Substitutions in a minibinder against an HTH asnC-type protein

The surface this binder covers combines strands, helices and loops, with hydrophobic side chains lying among charged ones. It belongs to an HTH asnC-type domain-containing protein from Rhodanobacteraceae.

Target sequence, possibly a single domain: MATGTDLDRTDFAILRLLTKDAWLSNKQIAAAVGLAPSSCHERVKSLRARGVLLGAHAEVNLEAVGFALEAVLFVQLGKLEVGVVDDFVGSTATLPEVRHVFLVAGRSDLIVDVVVRDMQHLKAIISEHFNRHDVVLRVETSVVFDSRRQHVMPSP

Starting binder, 68 residues: SELEEYRRRFERVVERARKAYEKKLAEGGLSEEEVEEAREDFEEFVRMARAQLEHYERTGEPKPLFIQ

In silico complex, binder last:
């Protein structure tokens, strides 16, 4: 009996391997989880088709390529239509400098993680994207002193 | 202590920015005005980061308290 949402132990093992190292070949994955290569390939294909495995991306040392400044923007939005706010969040998430956008409850409405070359670049992002938009009431900026990111699946 | 660790992180981020600034100057090709702009940019960054450290020293909070 096939269910499109049920994952078995082998599926989770594949996902854990790929979240830690997307460079692994199909052969390497298959060996690690005890499958024939063709069976592993079909499992990965199924995980992608079901929307469970969304993709793989290189992780780049952005400081090494000239992006020396990371900041968190705390953005207060006005009382505007939900559609306007949703559109702004979406457009913010498409900016190349933006690493993550959080729509939250609290003193700020958005928390936006950005990586830029320098203060001039940061000011340009704030002025051209945030301050230009009527939905934005205020932007407060905090320099990121340290950042840690984990690439493992959560455990129960 | 946590404050000492936070100060150390501040020092590291400023040093990272200083190295990027110095590299930009060493690569050359900047006008006199562009050199001045790069210096002002770096100094503004240090002022911002220091204000953030001073807030932490005063309140124990890692970011400025926003007050209307």
């Amino acid at each position: 009996m096939a269910t499109g949402t049920d994952l078995d132990r082998t599926d989770f093992a594949i996902l854990r391997l790929l979240t830690k190292d997307a460079w692994l070949s199909n052969k390497q994955i298959a060996a690690a989880v005890g499958l024939a290569p063709s069976s592993c390939h079909e499992r990965v294909k199924s995980l992608r088709a079901r929307g469970v495995l969304l993709g793989a991306h290189a992780e780049v040392n952005l400081e090494a390529v000239g992006f020396a400044l990371e900041a968190v923007l705390f953005v207060q939005l006005g009382k505007l239509e939900v559609g306007v706010v949703d559109d702004f969040v979406g457009s913010t998430a498409t900016l190349p400098e933006v690493r993550h956008v959080f729509l939250v409850a609290g003193r700020s409405d958005l928390i936006v993680d950005v990586v830029v070359r320098d203060m001039q670049h940061l000011k340009a992002i704030i002025s051209e994207h945030f301050n230009r938009h009527d939905v934005v009431l205020r932007v407060e900026t905090s320099v990121v002193f340290d950042s840690r990111r984990q690439h493992v699946m959560p455990s129960p | 202590s946590e404050l000492e660790e936070y100060r150390r992180r501040f020092e590291r981020v400023v040093e990272r920015a200083r190295k990027a600034y110095e590299k930009k100057l060493a690569e050359g090709g900047l006008s006199e005005e562009e050199v001045e702009e790069a210096r002002e940019d770096f100094e503004e960054f240090v002022r911002m980061a220091r204000a953030q450290l001073e807030h932490y020293e005063r309140t124990g909070e890692p970011k400025p308290l926003f007050i209307q």

All structures and outcomes here come from computation, not from an assay. Each variant is made from the incumbent, the best design so far, and every substitution is in the binder.

What do M to L at position 48 and Q to L at position 68 do to the interaction?

Result: Nothing notable; the predicted interaction holds, and the starting design stays. In helix 2, L48 keeps methionine's contact with target M119 but loses target V143. In the tail loop, L68 meets target T141, where glutamine has no steady partner. Loss and gain may cancel.

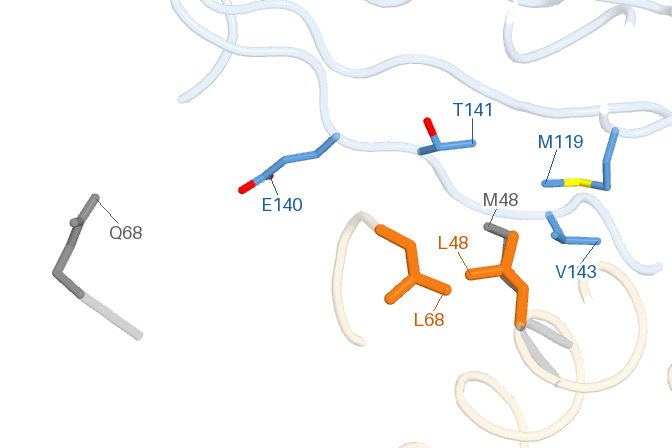
Q to L at position 68 and M to L at position 48, with the old binder overlaid on the new pose: old side chains gray, new ones orange, and target M119, E140, T141 and V143 blue. Each close-up shows one of several predicted models, with close polar atoms joined by dashes; the text goes by what most predictions agree on, which may be fewer bonds.

Do D to L at position 41 and A to L at position 49 give better affinity than the incumbent has?

Result: No, poorer predicted affinity. In the incumbent's helix 2, D41 hydrogen-bonds to the backbone of target M119 and Q120, while A49 rests against target F145. Leucine's side chain cannot make those bonds and may crowd position 49, but the variant cannot be placed reliably.

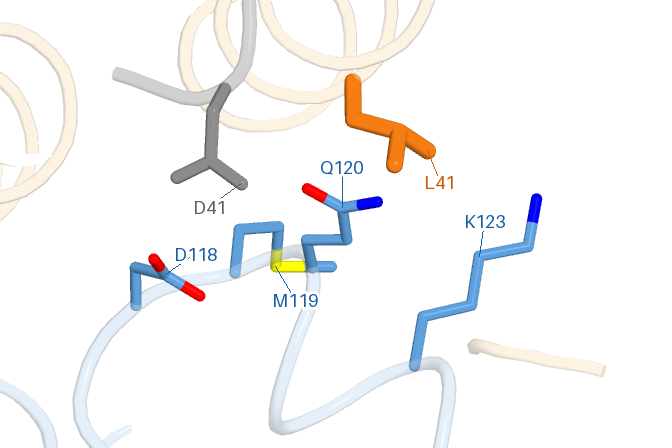
D to L at position 41, beside target D118, M119, Q120 and K123.

Do E to L at position 44 and L to A at position 65 make the binder less effective?

Result: No; it is predicted to bind equally well, and neither is kept. Position 44 still touches target M119 but loses its salt bridge to target K123. Binder D41 trades its backbone bonds for a bridge to that lysine, perhaps compensating. Binder A65 only grazes the target's strands.

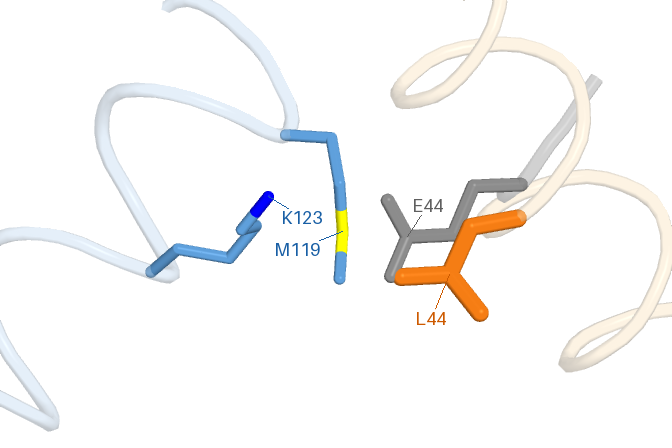
E to L at position 44, beside target M119 and K123.

Does the variant with R to G at position 9 and K to R at position 19 lose affinity?

Result: No, it gains predicted affinity and becomes the incumbent. Removing R9 from helix 1 costs a salt bridge to target D146 but takes a positive charge away from target R148. Binder R12 takes over that bridge, and R19, unlike the lysine, pairs with target E63. Better charge matching is a plausible cause.

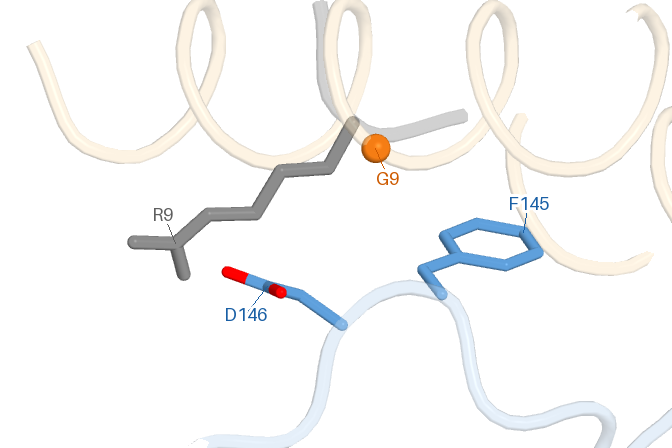
R to G at position 9, beside target F145 and D146.

What do L to F at position 65 and F to N at position 66 do to the interaction?

Result: The modelled interaction holds, and the incumbent stays. Position 65 loses its backbone hydrogen bond to target T141, and both new residues merely brush target E140. The contacts do not explain why this costs so little.

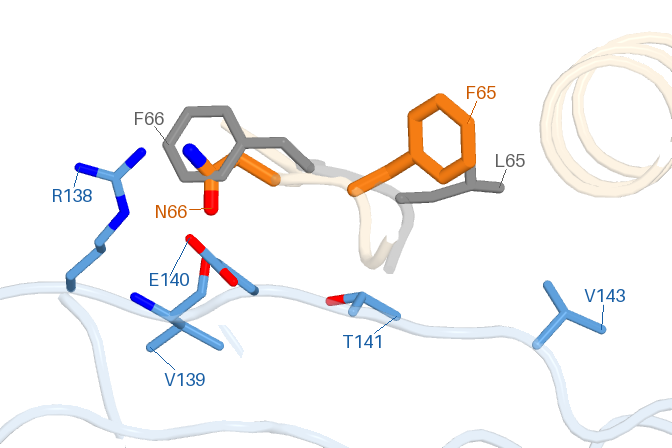
L to F at position 65 and F to N at position 66, along target R138 through T141.

Do R to Y at position 16 and L to A at position 65 improve affinity?

Result: No, predicted affinity is poorer. Binder R16 lies against target E63 and A68, bonding to the latter's backbone, and binder L65 pairs backbones with target T141. The variant has no dependable pose. Since A65 is tolerated earlier, losing arginine beside an acidic residue seems the likelier cause.

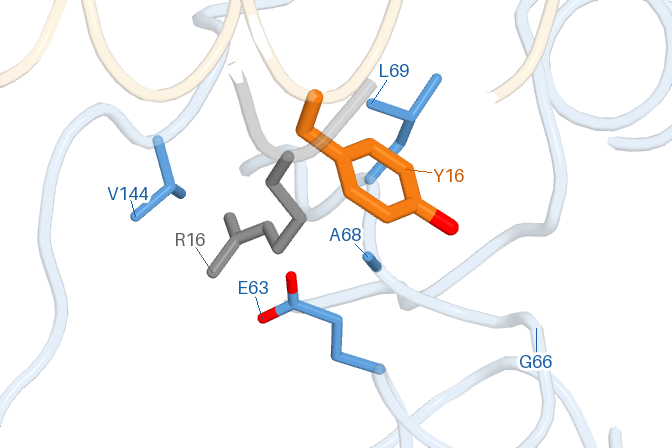
R to Y at position 16, near target E63, A68 and V144.

Do D to H at position 41 and A to W at position 49 make the binder less effective?

Result: Yes, it is predicted to bind far less well, and its placement is uncertain. Histidine may fail to replace aspartate's bonds to the backbone of target M119 and Q120, and tryptophan may overfill alanine's space beside target F145.

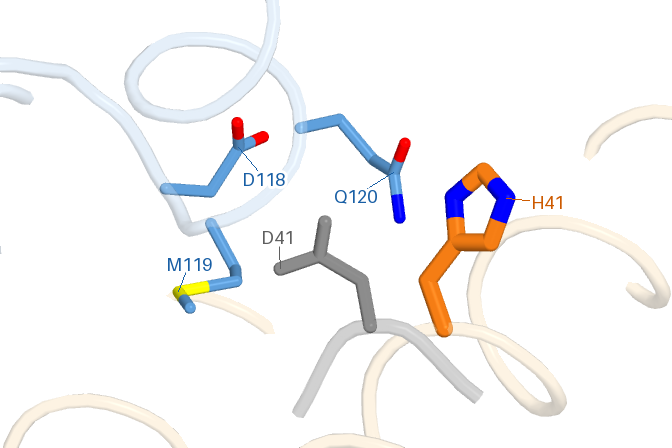
D to H at position 41, beside target D118, M119 and Q120.

Does the variant with F to L at position 66 and I to M at position 67 lose affinity?

Result: No, predicted affinity is preserved, and the incumbent stays. Position 66 remains peripheral. Where isoleucine has no steady contact, M67 reaches target L122, K123, I126 and T141, yet this extra packing brings no evident benefit.

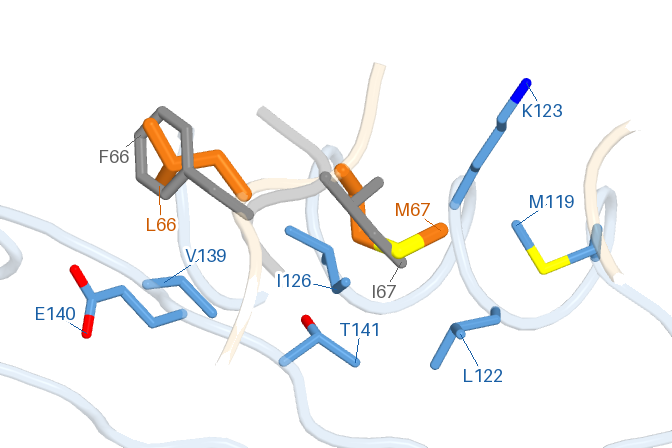
F to L at position 66 and I to M at position 67, near target L122, K123, I126 and T141.

What do G to E at position 9 and P to L at position 64 do to the interaction?

Result: They loosen the predicted interaction, leaving no trustworthy pose. In the incumbent, G9 skims target F145 and P64 sits against target F74 and E140. Glutamate might repel target D146, or losing proline might slacken the tail.

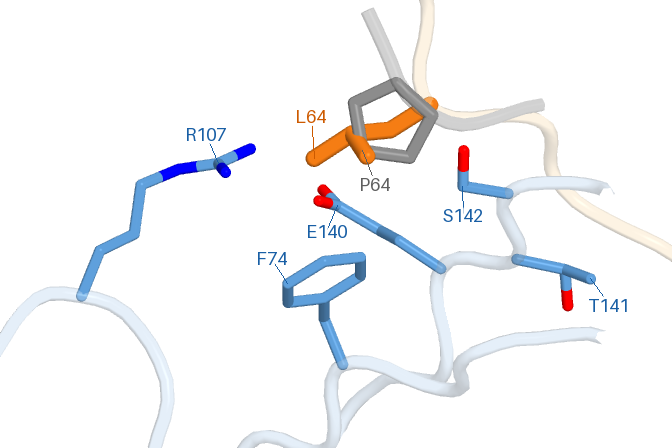
P to L at position 64, near target F74, R107 and E140.

Do R to L at position 16 and E to Q at position 44 give better affinity?

Result: No, computed affinity is poorer. Binder L16 still touches target E63 but loses the bond to target A68, and binder R19 loses its salt bridge. Binder Q44 holds target K123 by a hydrogen bond instead of a salt bridge. Weaker charge pairing may be responsible, although binder D41 now bridges to that lysine.

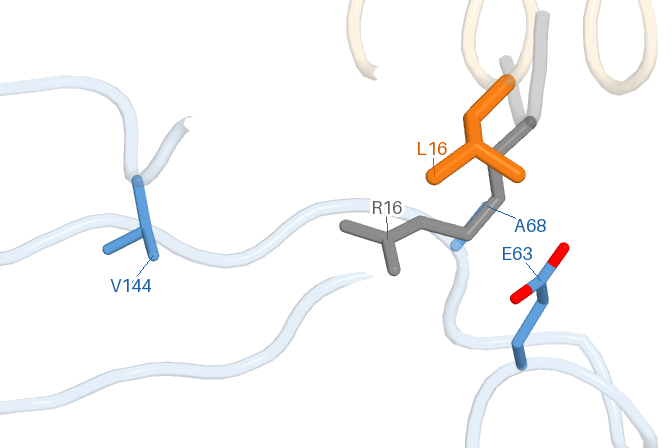
R to L at position 16, near target E63, A68 and V144.

Do V to A at position 13, A to S at position 49 and P to K at position 64 make the binder less effective?

Result: No, it is predicted to bind better, and all three carry forward. Positions 13 and 49 still touch target F145, and binder R16 moves from target A68 to bond with the F145 backbone. Binder K64 retains proline's contacts with target F74 and E140, despite a like charge at target R107. Smaller A13 may let helix 1 settle closer, but no substitution is tested alone.

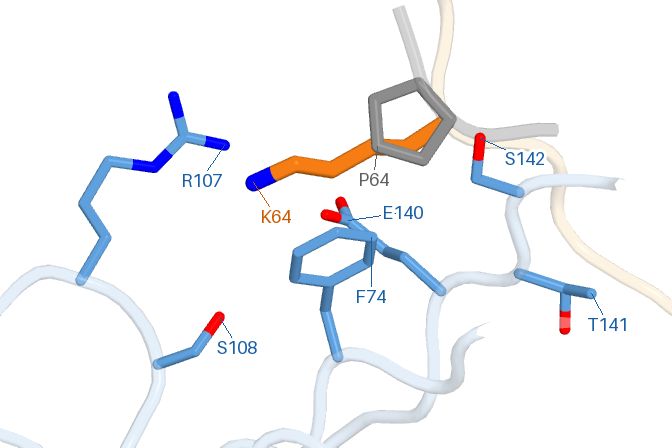
P to K at position 64, near target F74, R107 and E140.

Is affinity lost with F to Y at position 10, P to L at position 62, L to F at position 65 and Q to N at position 68?

Result: No, predicted affinity rises, giving a new incumbent. Unlike proline, L62 lies against target F74 and S142, and the backbone of binder K63 gains a bond to that serine. Positions 10, 65 and 68 keep their respective contacts with target F145, T141 and, faintly, K123. A better anchored tail may explain the gain.

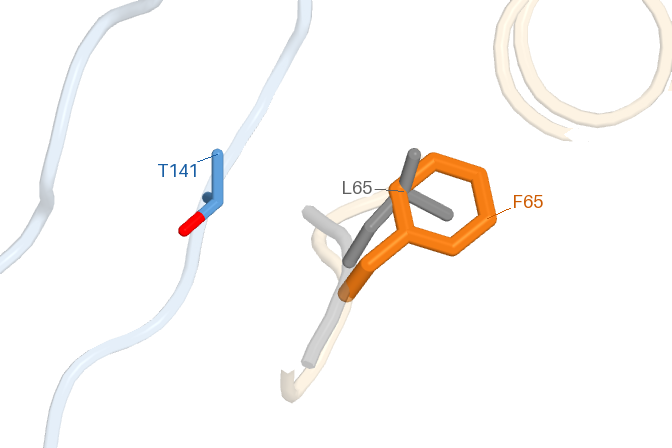
L to F at position 65, beside target T141.

What do F to N at position 66 and I to L at position 67 do to the interaction?

Result: They tighten the predicted interaction, and both are kept. Position 66 gives up packing against target R138 and E140. Position 67 keeps target I126 and T141 while exchanging K123 for M119 and L122, a more hydrophobic setting that probably suits leucine.

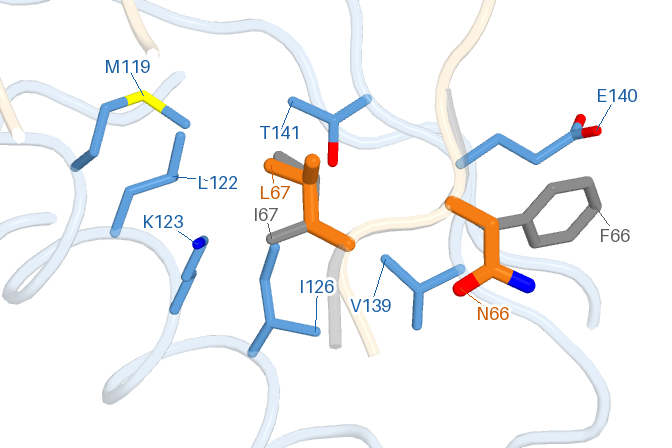
F to N at position 66 and I to L at position 67, near target M119, L122, I126 and T141.

Do R to F at position 16, D to I at position 41 and F to Y at position 65 improve affinity?

Result: No, predicted affinity is far poorer, with no reliable pose. The new side chains at 16 and 41 cannot hydrogen-bond to the backbone of target F145, M119 or Q120. That probably matters more than position 65, which binds target T141 through its backbone in the incumbent.

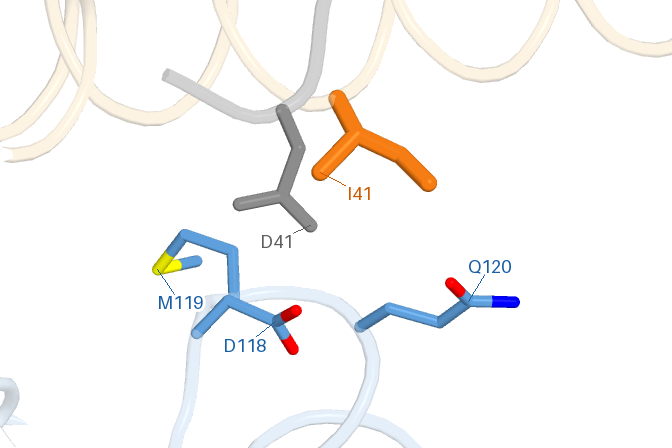
D to I at position 41, beside target D118, M119 and Q120.

Do E to Y at position 44 and L to W at position 67 make the binder less effective?

Result: Yes, it is expected to bind far less well. Binder Y44 loses the salt bridge to target K123. Binder W67 loses target L122, though it adds hydrogen bonds to target N131, V139 and T141. The large rings may fit poorly, but the contacts hardly explain so steep a fall.

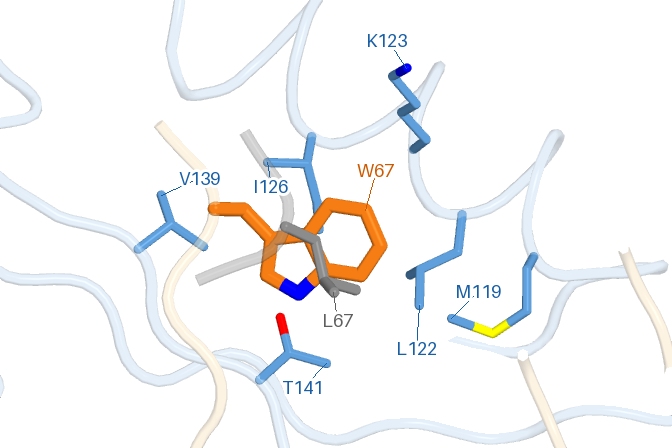
L to W at position 67, near target M119, L122, I126 and T141.

Is affinity lost with K to Y at position 24, Q to Y at position 52 and L to F at position 67?

Result: Yes, much predicted affinity is lost. In the incumbent, K24 pairs with target D118, Q52 bonds to the backbone of target V143, and L67 nestles against target L122 and I126. Aromatic rings could disturb any of these, but without a credible pose the cause stays open.

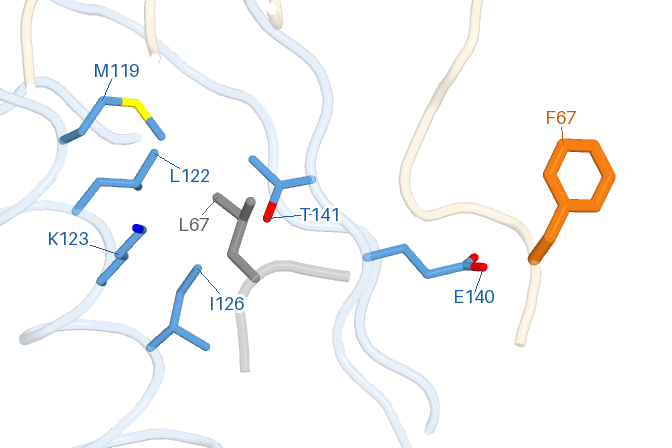
L to F at position 67, overlaid on the incumbent's pose near target M119, L122, I126 and T141.

The best design overall, predicted to bind far better than the start: SELEEYRRGYERAVERARRAYEKKLAEGGLSEEEVEEAREDFEEFVRMSRAQLEHYERTGELKKFNLN

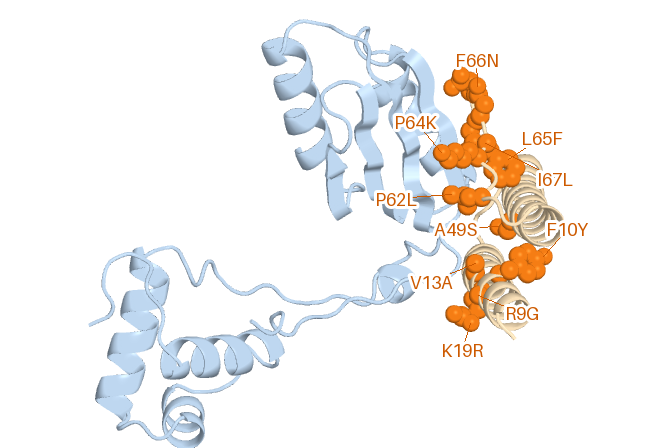
The whole complex, with the target pale blue, the binder pale orange and side chains that differ from the start as orange spheres.

The predictions favor a binder that surrounds target F145 with Y10, L53 and small residues at 13 and 49, and covers target M119 and V143 with hydrophobic F45 and M48. They favor R16, D41 and Q52 for hydrogen bonds to the target's backbone, and R19, K24 and E44 opposite target E63, D118 and K123, although one variant tolerates losing E44. In the tail, they favor leucine at 62 against target F74, backbone pairing from position 65 to target T141, and leucine at 67 against target L122 and I126.

The choices to avoid are replacing R16 or D41, adding bulk at 49, and placing aromatic rings at 24, 44, 52 or 67. Because every variant combines substitutions, each of these preferences remains an inference.